# A nanobody against an ArnR1-like winged helix-turn-helix protein

The target, an ArnR1-like winged helix-turn-helix domain-containing protein: MLTELDKAVLFTIYKRANKSKKAHFSIEFICKGFPTNQHGFIKRSVEKLRKIGLLYIKPHPSGRSYGLTDEGWELARKLEEKCKTKL

The starting nanobody: QVQLVESGGGLVQAGGSLRLSCAASGSISSISVMGWYRQAPGKQRELVAVITNLGVKIYADSVEGRSTISSDNAKNTVYLQLSSLKPEDTAVYYCNARDPNRGYYPGEDGYWGQGTQVTVSS

Predicted structure:
């Protein structure tokens, strides 16, 4: 099951990708915008999302980058739609 | 080395139901997502339904509410129950499995079955 934090992390990546399915971001960039005391939880959430196939890793000489898989993209889109429909 | 074997496709009347099965074998311990995509003539392949190794289920809008994806871990098999079938559901349905440890693979990676034809007559 995905926690509310997992959904928030997935959605943050989705919004920052700005409709670019090839966008990818460092863990530091993903943590940006969350309180510093939550960064450990964000990092664990990112690894969880990767392990279940919603994020992929792009290796880079300076570190790992994370992007949305097709499945991650579709889930984030559906979360956005359900949020708008509730209002 | 993962092999995927689909079954359950065929010809069915509109309003009917089908259950698709996909059995996985080989080096499957790292597979994190399994499910189905479909491709109708003249259209791009699209996600239908997938299930993750933590039981998260994701459905395309076009089948949500009339499909159920499930897994039997003892058999390494994933099922897709389709009901209230429409002629628009006519397509080749492909089983797909993904390993998250294979690096950068946006949209084109993983293992694919040979596909099973589903034809819905009106």
């Amino acid at each position: 099951m995905l926690t509310e934090l997992d959904k928030a992390v997935l959605f943050t990546i989705y919004k920052r990708a700005n409709k670019s399915k090839k966008a990818h971001f460092s863990i530091e960039f993903i943590c940006k915008g969350f309180p510093t005391n939550q960064h450990g939880f964000i990092k664990r959430s990112v690894e969880k999302l990767r392990k279940i196939g919603l994020l992929y890793i792009k290796p880079h000489p300076s570190g790992r980058s994370y992007g949305l898989t097709d499945e991650g993209w579709e889930l984030a889109r559906k979360l956005e739609e359900k949020c708008k429909t509730k209002l | 080395q993962v092999q995927l074997v689909e079954s359950g496709g065929g010809l069915v009347q509109a309003g009917g139901s089908l259950r698709l099965s996909c059995a996985a074998s080989g080096s499957i311990s790292s597979i994190s997502v399994m499910g189905w995509y479909r491709q109708a003539p003249g259209k791009q392949r699209e996600l239908v339904a997938v299930i993750t190794n933590l039981g998260v289920k994701i459905y395309a809008d076009s089948v949500e509410g009339r499909s159920t994806i499930s897994s039997d871990n003892a058999k390494n098999t994933v099922y897709l129950q389709l009901s209230s079938l429409k002629p628009e559901d006519t397509a080749v349905y492909y089983c797909n499995a993904r390993d998250p440890n294979r690096g950068y693979y946006p949209g084109e990676d993983g293992y694919w079955g040979q596909g099973t034809q589903v034809t819905v007559s009106s």

The target site joined a helix bearing Arg50, Lys51 and Ile52, a strand from Tyr56 to Pro59, and a second helix running from acidic Asp70 and Glu71 to basic Lys78. The binder met it with all three CDR loops and some framework residues.

All structures and binding outcomes here were computed, not measured. Numbering is sequential along each chain, without an antibody scheme. Each round mutated the current lead, the best binder so far, and was compared with it.

## CDR2 and the acidic helix

Round 1 introduced Ile28→Thr and Ile58→Phe, and predicted binding declined. Binder Ile28, in CDR1, had made no steady contact, whereas Ile58, in CDR2, had rested against target Glu71, Glu74 and Leu75. The variant could not be placed reliably, perhaps because a rigid ring fitted that surface poorly.

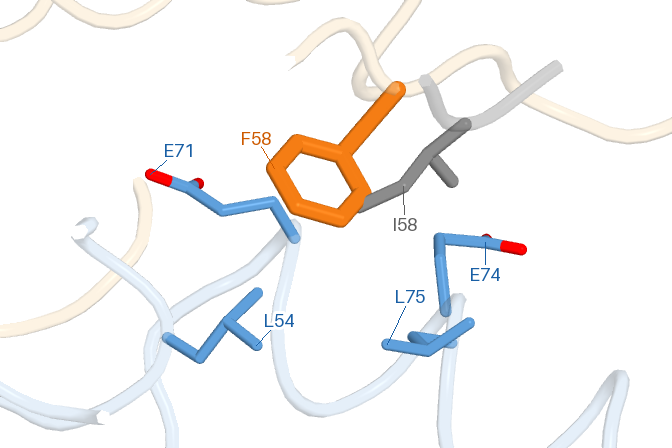
Ile58→Phe beside target Glu71, Glu74 and Leu75, with the old side chain gray, the new orange and target residues blue. Only one of the repeated predictions is pictured each time, with dashes for its possible hydrogen bonds; the text goes by what most predictions agree on, which may be fewer bonds.

With Arg98→Gln and Pro106→Val, both in CDR3, modelled engagement waned in round 2. Binder Arg98 had formed salt bridges with target Asp70 and Glu71, while Pro106 had only grazed target Tyr56. No dependable arrangement emerged; neutral glutamine plausibly could not replace the charge pairing.

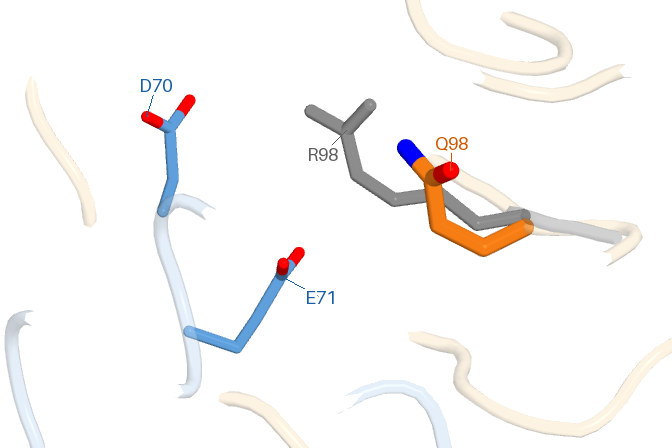
Arg98→Gln, laid onto the earlier pose, with target Asp70 and Glu71.

Carrying Val50→Glu and Leu54→Ile in CDR2, the round 3 binder was predicted to bind far less readily. Its Val50 had lain against target Glu71, and its Leu54 against target Lys48 and Ile52. The new placement was uncertain, but putting one carboxylate beside another may have caused repulsion.

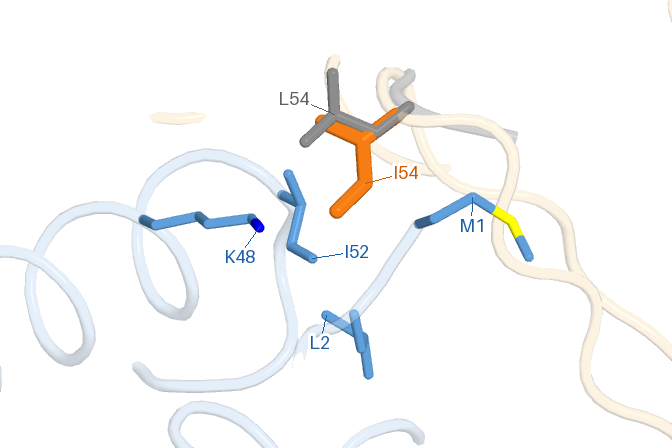
Leu54→Ile, laid onto the earlier pose, near target Lys48 and Ile52.

## The CDR1 edge and the CDR3 loop

After Ser32→Arg and Tyr104→Arg in round 4, computed binding was about unchanged, and the current lead stayed. In CDR1, binder Ser32 had leaned on target Ile52; arginine only brushed Lys51 and Ile52. In CDR3, binder Tyr104 had covered target Tyr56 and Lys58 and shared a backbone hydrogen bond with Ile57. Its replacement held no steady contact, suggesting those interactions were dispensable.

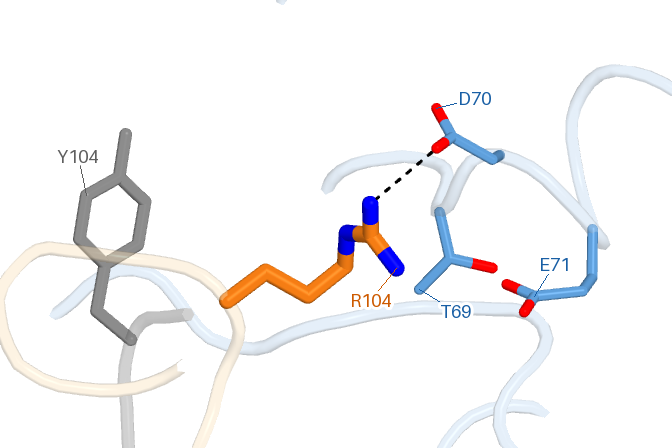
Tyr104→Arg near target Thr69, Asp70 and Glu71, with the old binder laid onto the new pose.

In round 5, Ser32→Tyr with Leu54→Ser seemed to diminish predicted affinity greatly. Both binder positions had bordered target Ile52, and the variant found no convincing fit. Serine may have stripped hydrophobic cover from that side chain, or tyrosine may have crowded it.

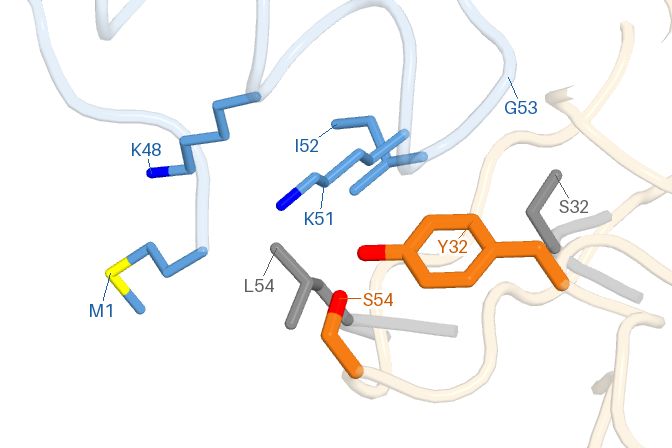
Ser32→Tyr and Leu54→Ser around target Lys48, Lys51 and Ile52.

Round 6 changed CDR3 with Pro100→Arg and Tyr104→Trp, and predicted binding improved. Binder Arg100 kept proline's contact with target Lys51, despite bringing a like charge near Arg50, while Trp104 traded tyrosine's strand contacts for target Pro59. Elsewhere, binder Asn53 gained a hydrogen bond to the target's Lys51 backbone, Pro106 settled against target Tyr56, and Asn101 lost its hydrogen bond to target Arg50. The benefit may have come from this wider resettling. Both mutations entered the current lead.

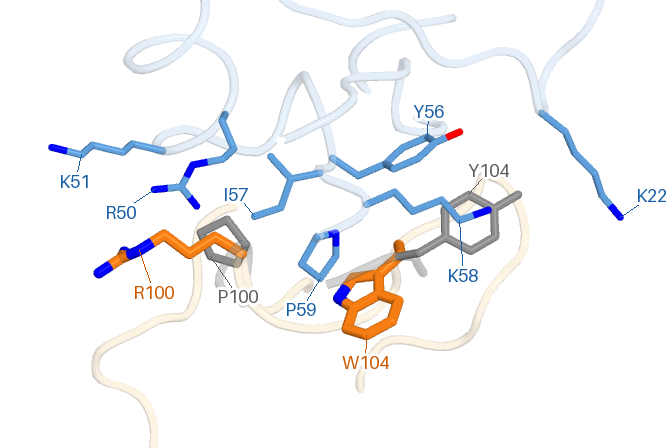
Tyr104→Trp and Pro100→Arg with target Arg50, Lys51 and Pro59.

With Arg98→Asn and Tyr105→Val in round 7, modelled engagement fell sharply. Binder Arg98 had touched target Thr69 and paired with Asp70 and Glu71, and Tyr105, also in CDR3, had lain against target Lys58. Neither shorter replacement kept a steady contact. The binder shifted, and its framework Leu47 left target Glu71, consistent with a lost anchor.

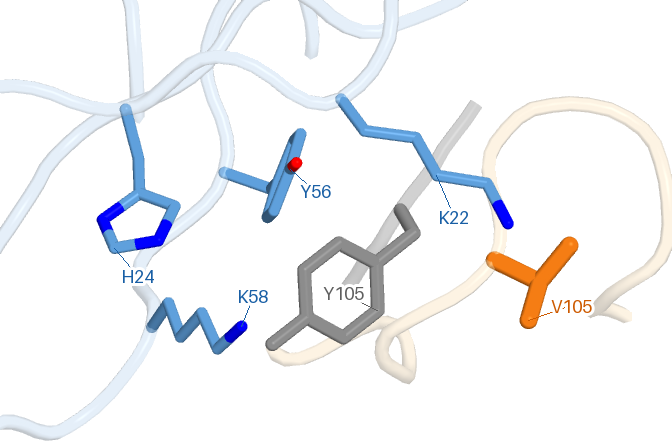
Tyr105→Val near target Tyr56 and Lys58.

## CDR2 across the two helices

Bearing Asn53→Thr and Ile58→Lys, the round 8 binder was expected to bind much less readily, and its position was unresolved. Threonine may have been too short for binder Asn53's hydrogen bond to the target's Lys51 backbone. Lysine might seem suited to target Glu71 and Glu74, but binder Ile58 had offered a nonpolar surface there that also reached target Leu75.

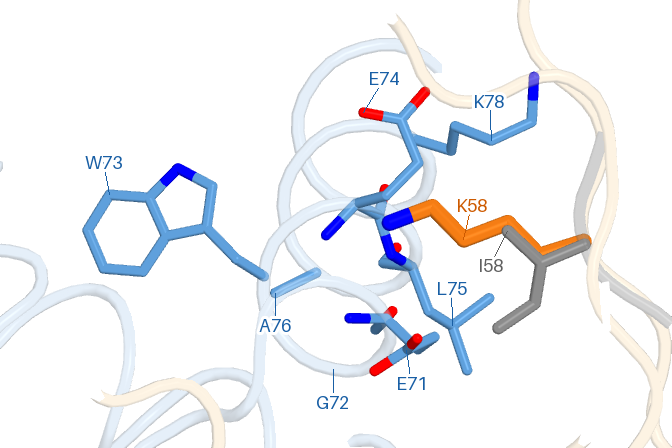
Ile58→Lys, laid onto the earlier pose, near target Glu71, Glu74 and Leu75.

Computed binding after Leu54→Trp and Pro106→His in round 9 was greatly reduced. Binder Leu54 had contacted target Ile52, and Pro106 target Lys21 and Tyr56. No trustworthy complex resulted, possibly because the indole was too bulky or the loop lost proline's rigidity.

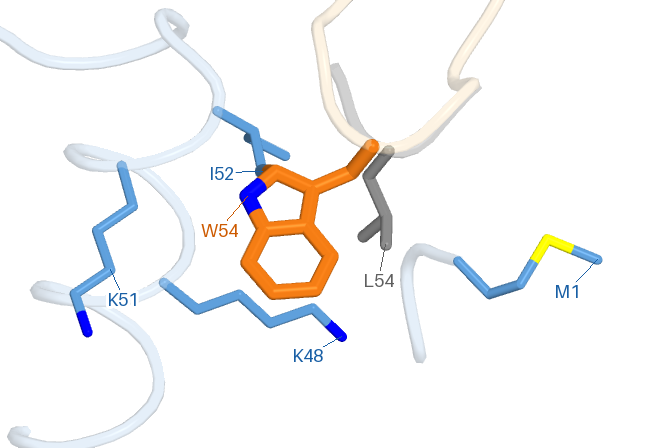
Leu54→Trp near target Lys48 and Ile52.

Round 10's Ile58→Leu and Asn101→Gly appeared to weaken predicted affinity severely, leaving the binder without a clear placement. Its Asn101, in CDR3, had only skimmed target Arg50. Leucine preserved Ile58's hydrophobicity but moved the branch point, so shape may have mattered against the target helix; alternatively, glycine loosened CDR3.

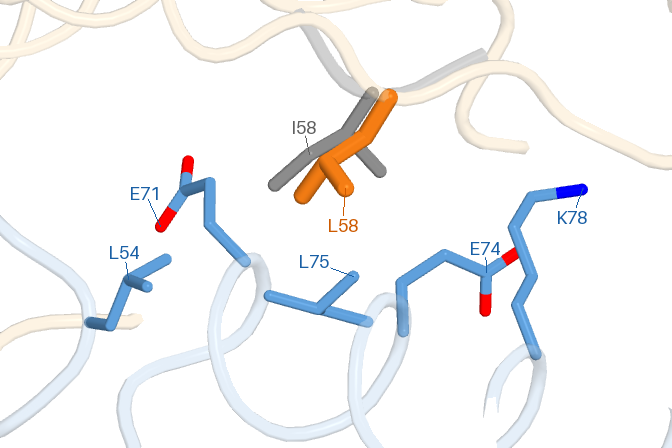
Ile58→Leu with target Glu71, Glu74 and Leu75.

## CDR1 beside target Ile52 and Gly53

Round 11 brought Ser32→Ala and Val33→Leu into CDR1, and predicted binding improved. The partners stayed the same: target Ile52 for binder position 32, and target Gly53 and Glu71 for position 33. The contacts alone did not explain the gain, though leucine may have better filled the space beside glycine, which has no side chain. Both mutations were carried forward.

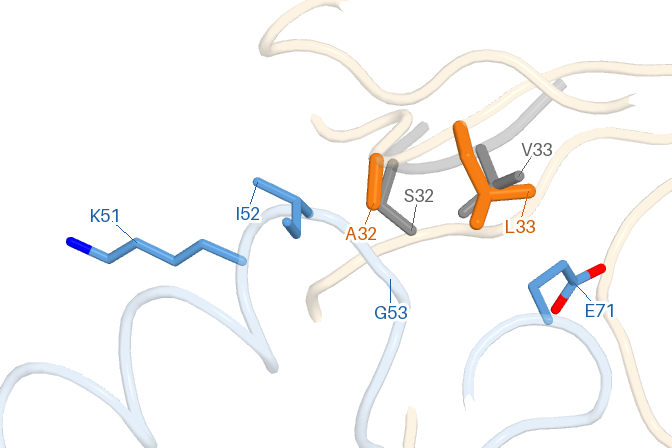
Val33→Leu and Ser32→Ala with target Ile52, Gly53 and Glu71.

Under Ala32→Asp and Leu33→Met in round 12, modelled engagement dropped steeply, with no reliable docking. Aspartate would have put a charge where binder Ala32 met hydrophobic target Ile52, and flexible methionine may have fitted target Gly53 and Glu71 less snugly.

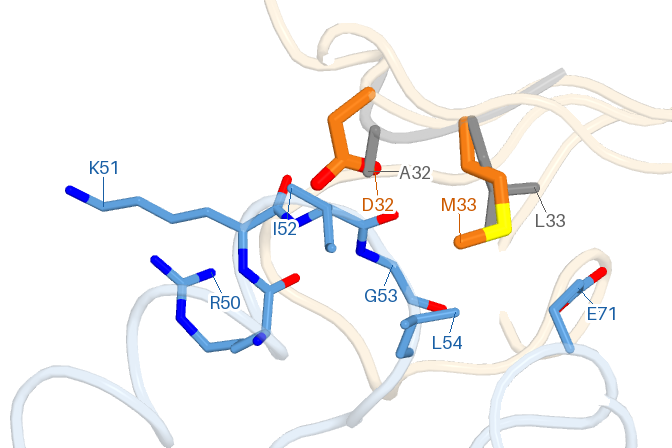
Ala32→Asp and Leu33→Met, laid onto the earlier pose, near target Ile52, Gly53 and Glu71.

Given Ala32→Leu and Trp104→Tyr, the round 13 binder was predicted to bind far less readily. Its Leu32 reached beyond target Ile52 to Lys51 and Gly53, and Tyr104 rested on target Tyr56, which tryptophan had only grazed. However, binder Arg100 lost its hold on target Arg50 and Lys51, and Arg98 left target Thr69. The added contacts apparently came at CDR3's expense.

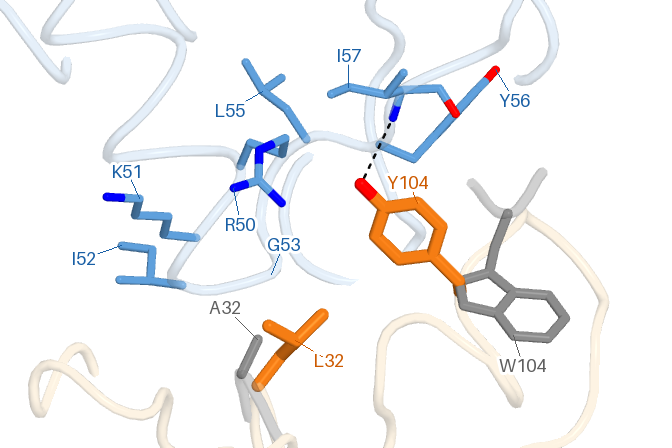
Ala32→Leu and Trp104→Tyr with target Lys51, Ile52, Gly53 and Tyr56.

Following Ala32→Trp and Asn53→Val in round 14, computed binding was much reduced. The binder adopted a different pose, with its Trp32 against target Glu4 rather than Ile52. Binder Val53 made no steady contact, and valine's side chain could not supply asparagine's hydrogen bond to the target's Lys51 backbone.

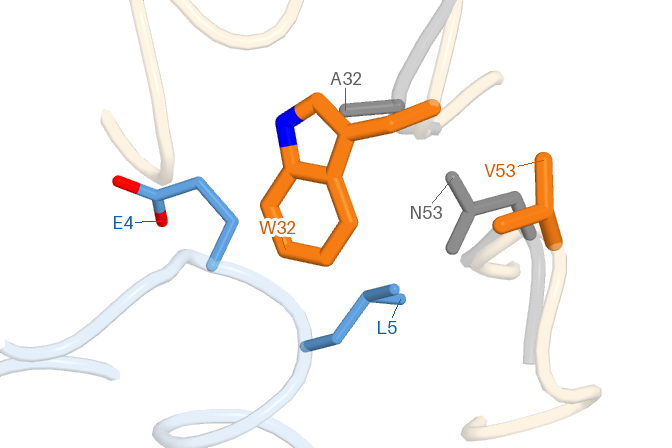
Ala32→Trp and Asn53→Val near target Glu4 and Leu5, with the old binder laid onto the new pose.

## Around target Arg50, Lys51 and the strand

In round 15, Asn96→Thr and Arg100→Tyr in CDR3 seemed to enhance predicted affinity. Binder Thr96 gave up asparagine's faint contact with target Glu71. Binder Tyr100 kept the backbone hydrogen bond to target Arg50 and now lay against Arg50 as well as Lys51. A neutral ring plausibly suited these long, basic side chains better than another positive charge. Both mutations joined the current lead.

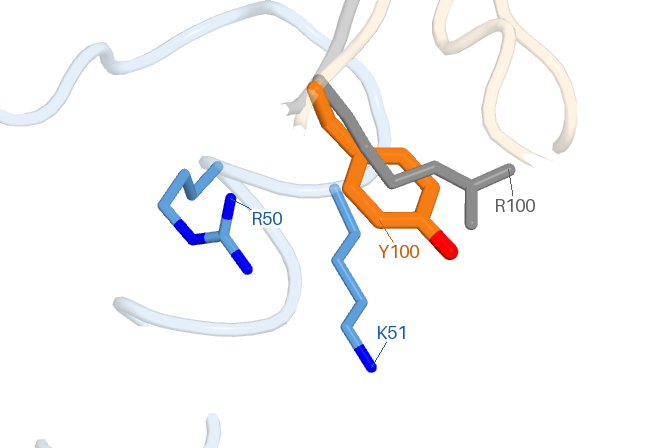
Arg100→Tyr with target Arg50 and Lys51.

Round 16 applied Leu33→Ala and Arg98→Gly, and predicted binding declined heavily. Binder Leu33 had covered target Gly53 and Glu71, and Arg98 had formed a salt bridge with that same glutamate. Trimming both probably left it unsupported, and no credible pose remained.

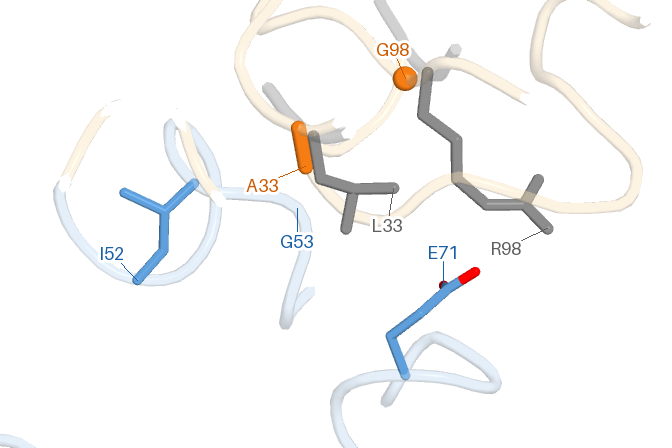
Leu33→Ala and Arg98→Gly, laid onto the earlier pose, near target Gly53 and Glu71.

With Ala32→Gly and Tyr100→Leu in round 17, modelled engagement waned markedly. Binder Gly32 merely brushed target Lys51 and Ile52, and binder Asn53 slipped off Ile52. Binder Leu100 retained the backbone hydrogen bond and the contact with target Lys51 but no longer covered Arg50. Thinner packing along this helix was a likely cause.

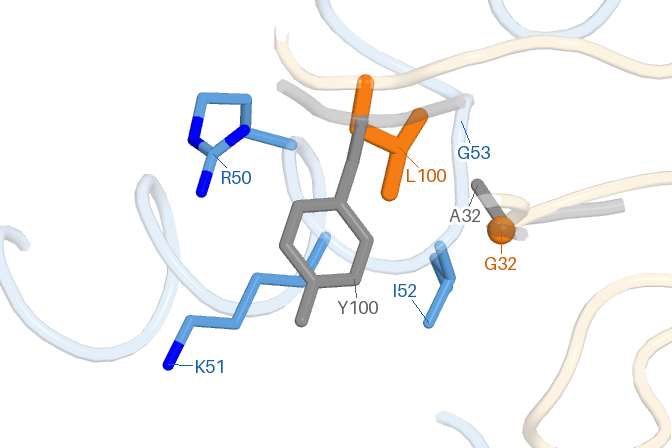
Tyr100→Leu and Ala32→Gly with target Arg50, Lys51 and Ile52.

With Thr52→Ile and Tyr59→His in CDR2, the round 18 binder was expected to bind far less readily. Its His59 preserved the backbone hydrogen bond to target Lys78, and its new isoleucine reached target Leu54 as well as target Ile52. Yet binder Asn53 lost target Lys51 and Ile52, and binder Leu54 lost target Lys48, suggesting that the extra bulk displaced the loop.

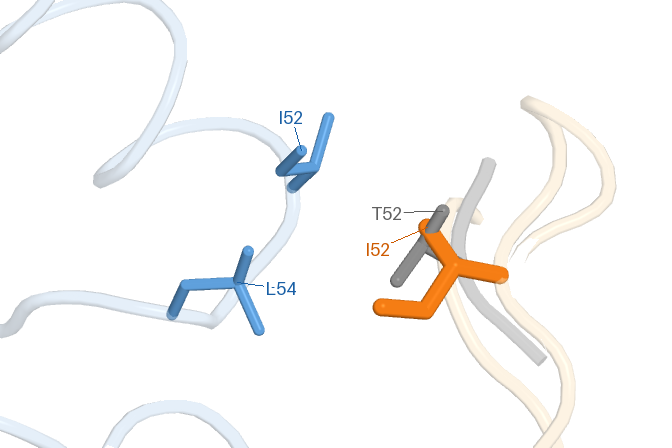
Thr52→Ile beside target Ile52 and Leu54.

After Ala32→Ser and Trp104→Gly in round 19, computed binding was essentially unchanged, and neither was kept. Binder Ser32 met target Ile52 as alanine had. Binder Gly104 gave up target Pro59 and only skimmed Tyr56 and Thr69, while binder Tyr105 gained contact with target Lys58, perhaps compensating.

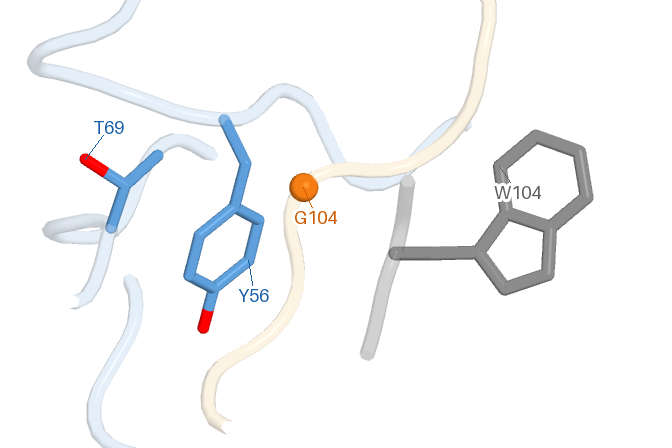
Trp104→Gly near target Tyr56 and Thr69, with the old binder laid onto the new pose.

## The whole interface

The best design came from round 15 and carried Ser32→Ala, Val33→Leu, Asn96→Thr, Pro100→Tyr and Tyr104→Trp. It was predicted to bind far better than the starting nanobody, with a confidently modelled interface.

Its sequence: QVQLVESGGGLVQAGGSLRLSCAASGSISSIALMGWYRQAPGKQRELVAVITNLGVKIYADSVEGRSTISSDNAKNTVYLQLSSLKPEDTAVYYCTARDYNRGWYPGEDGYWGQGTQVTVSS

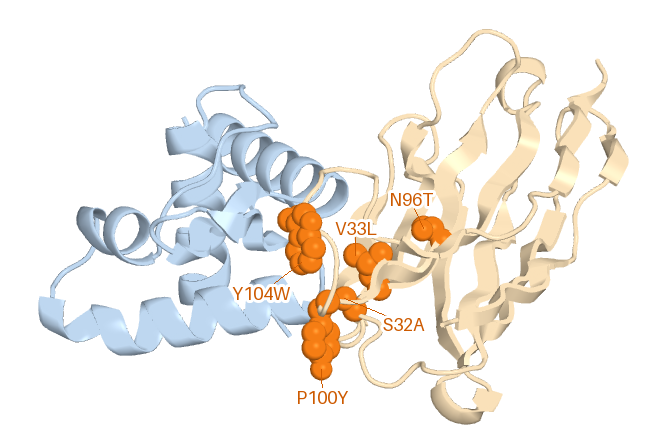
The final complex, with the target pale blue, the binder pale orange and side chains differing from the start as orange spheres.

Because mutations came in pairs, individual preferences remained inferences. Around target Glu71, the predictions favored a positive Arg98 and nonpolar Leu33, Val50 and Ile58 on the binder. Around target Ile52, they favored binder Thr52 and Leu54, alanine or serine at 32, and Asn53 bonding to the target's Lys51 backbone. Target Arg50 and Lys51 appeared to suit an aromatic Tyr100, while binder position 104 was more forgiving. Binder Tyr37's hydrogen bond to target Glu71, and salt bridges from binder Asp61 and Glu64 to the target's Arg77–Lys78 patch, were present in both the starting and final designs but went untested.

The predictions argued against removing binder Arg98's charge, placing an acid beside target Glu71 or Ile52, reshaping CDR2 even conservatively, and adding bulk that gained a contact while dislodging its neighbors.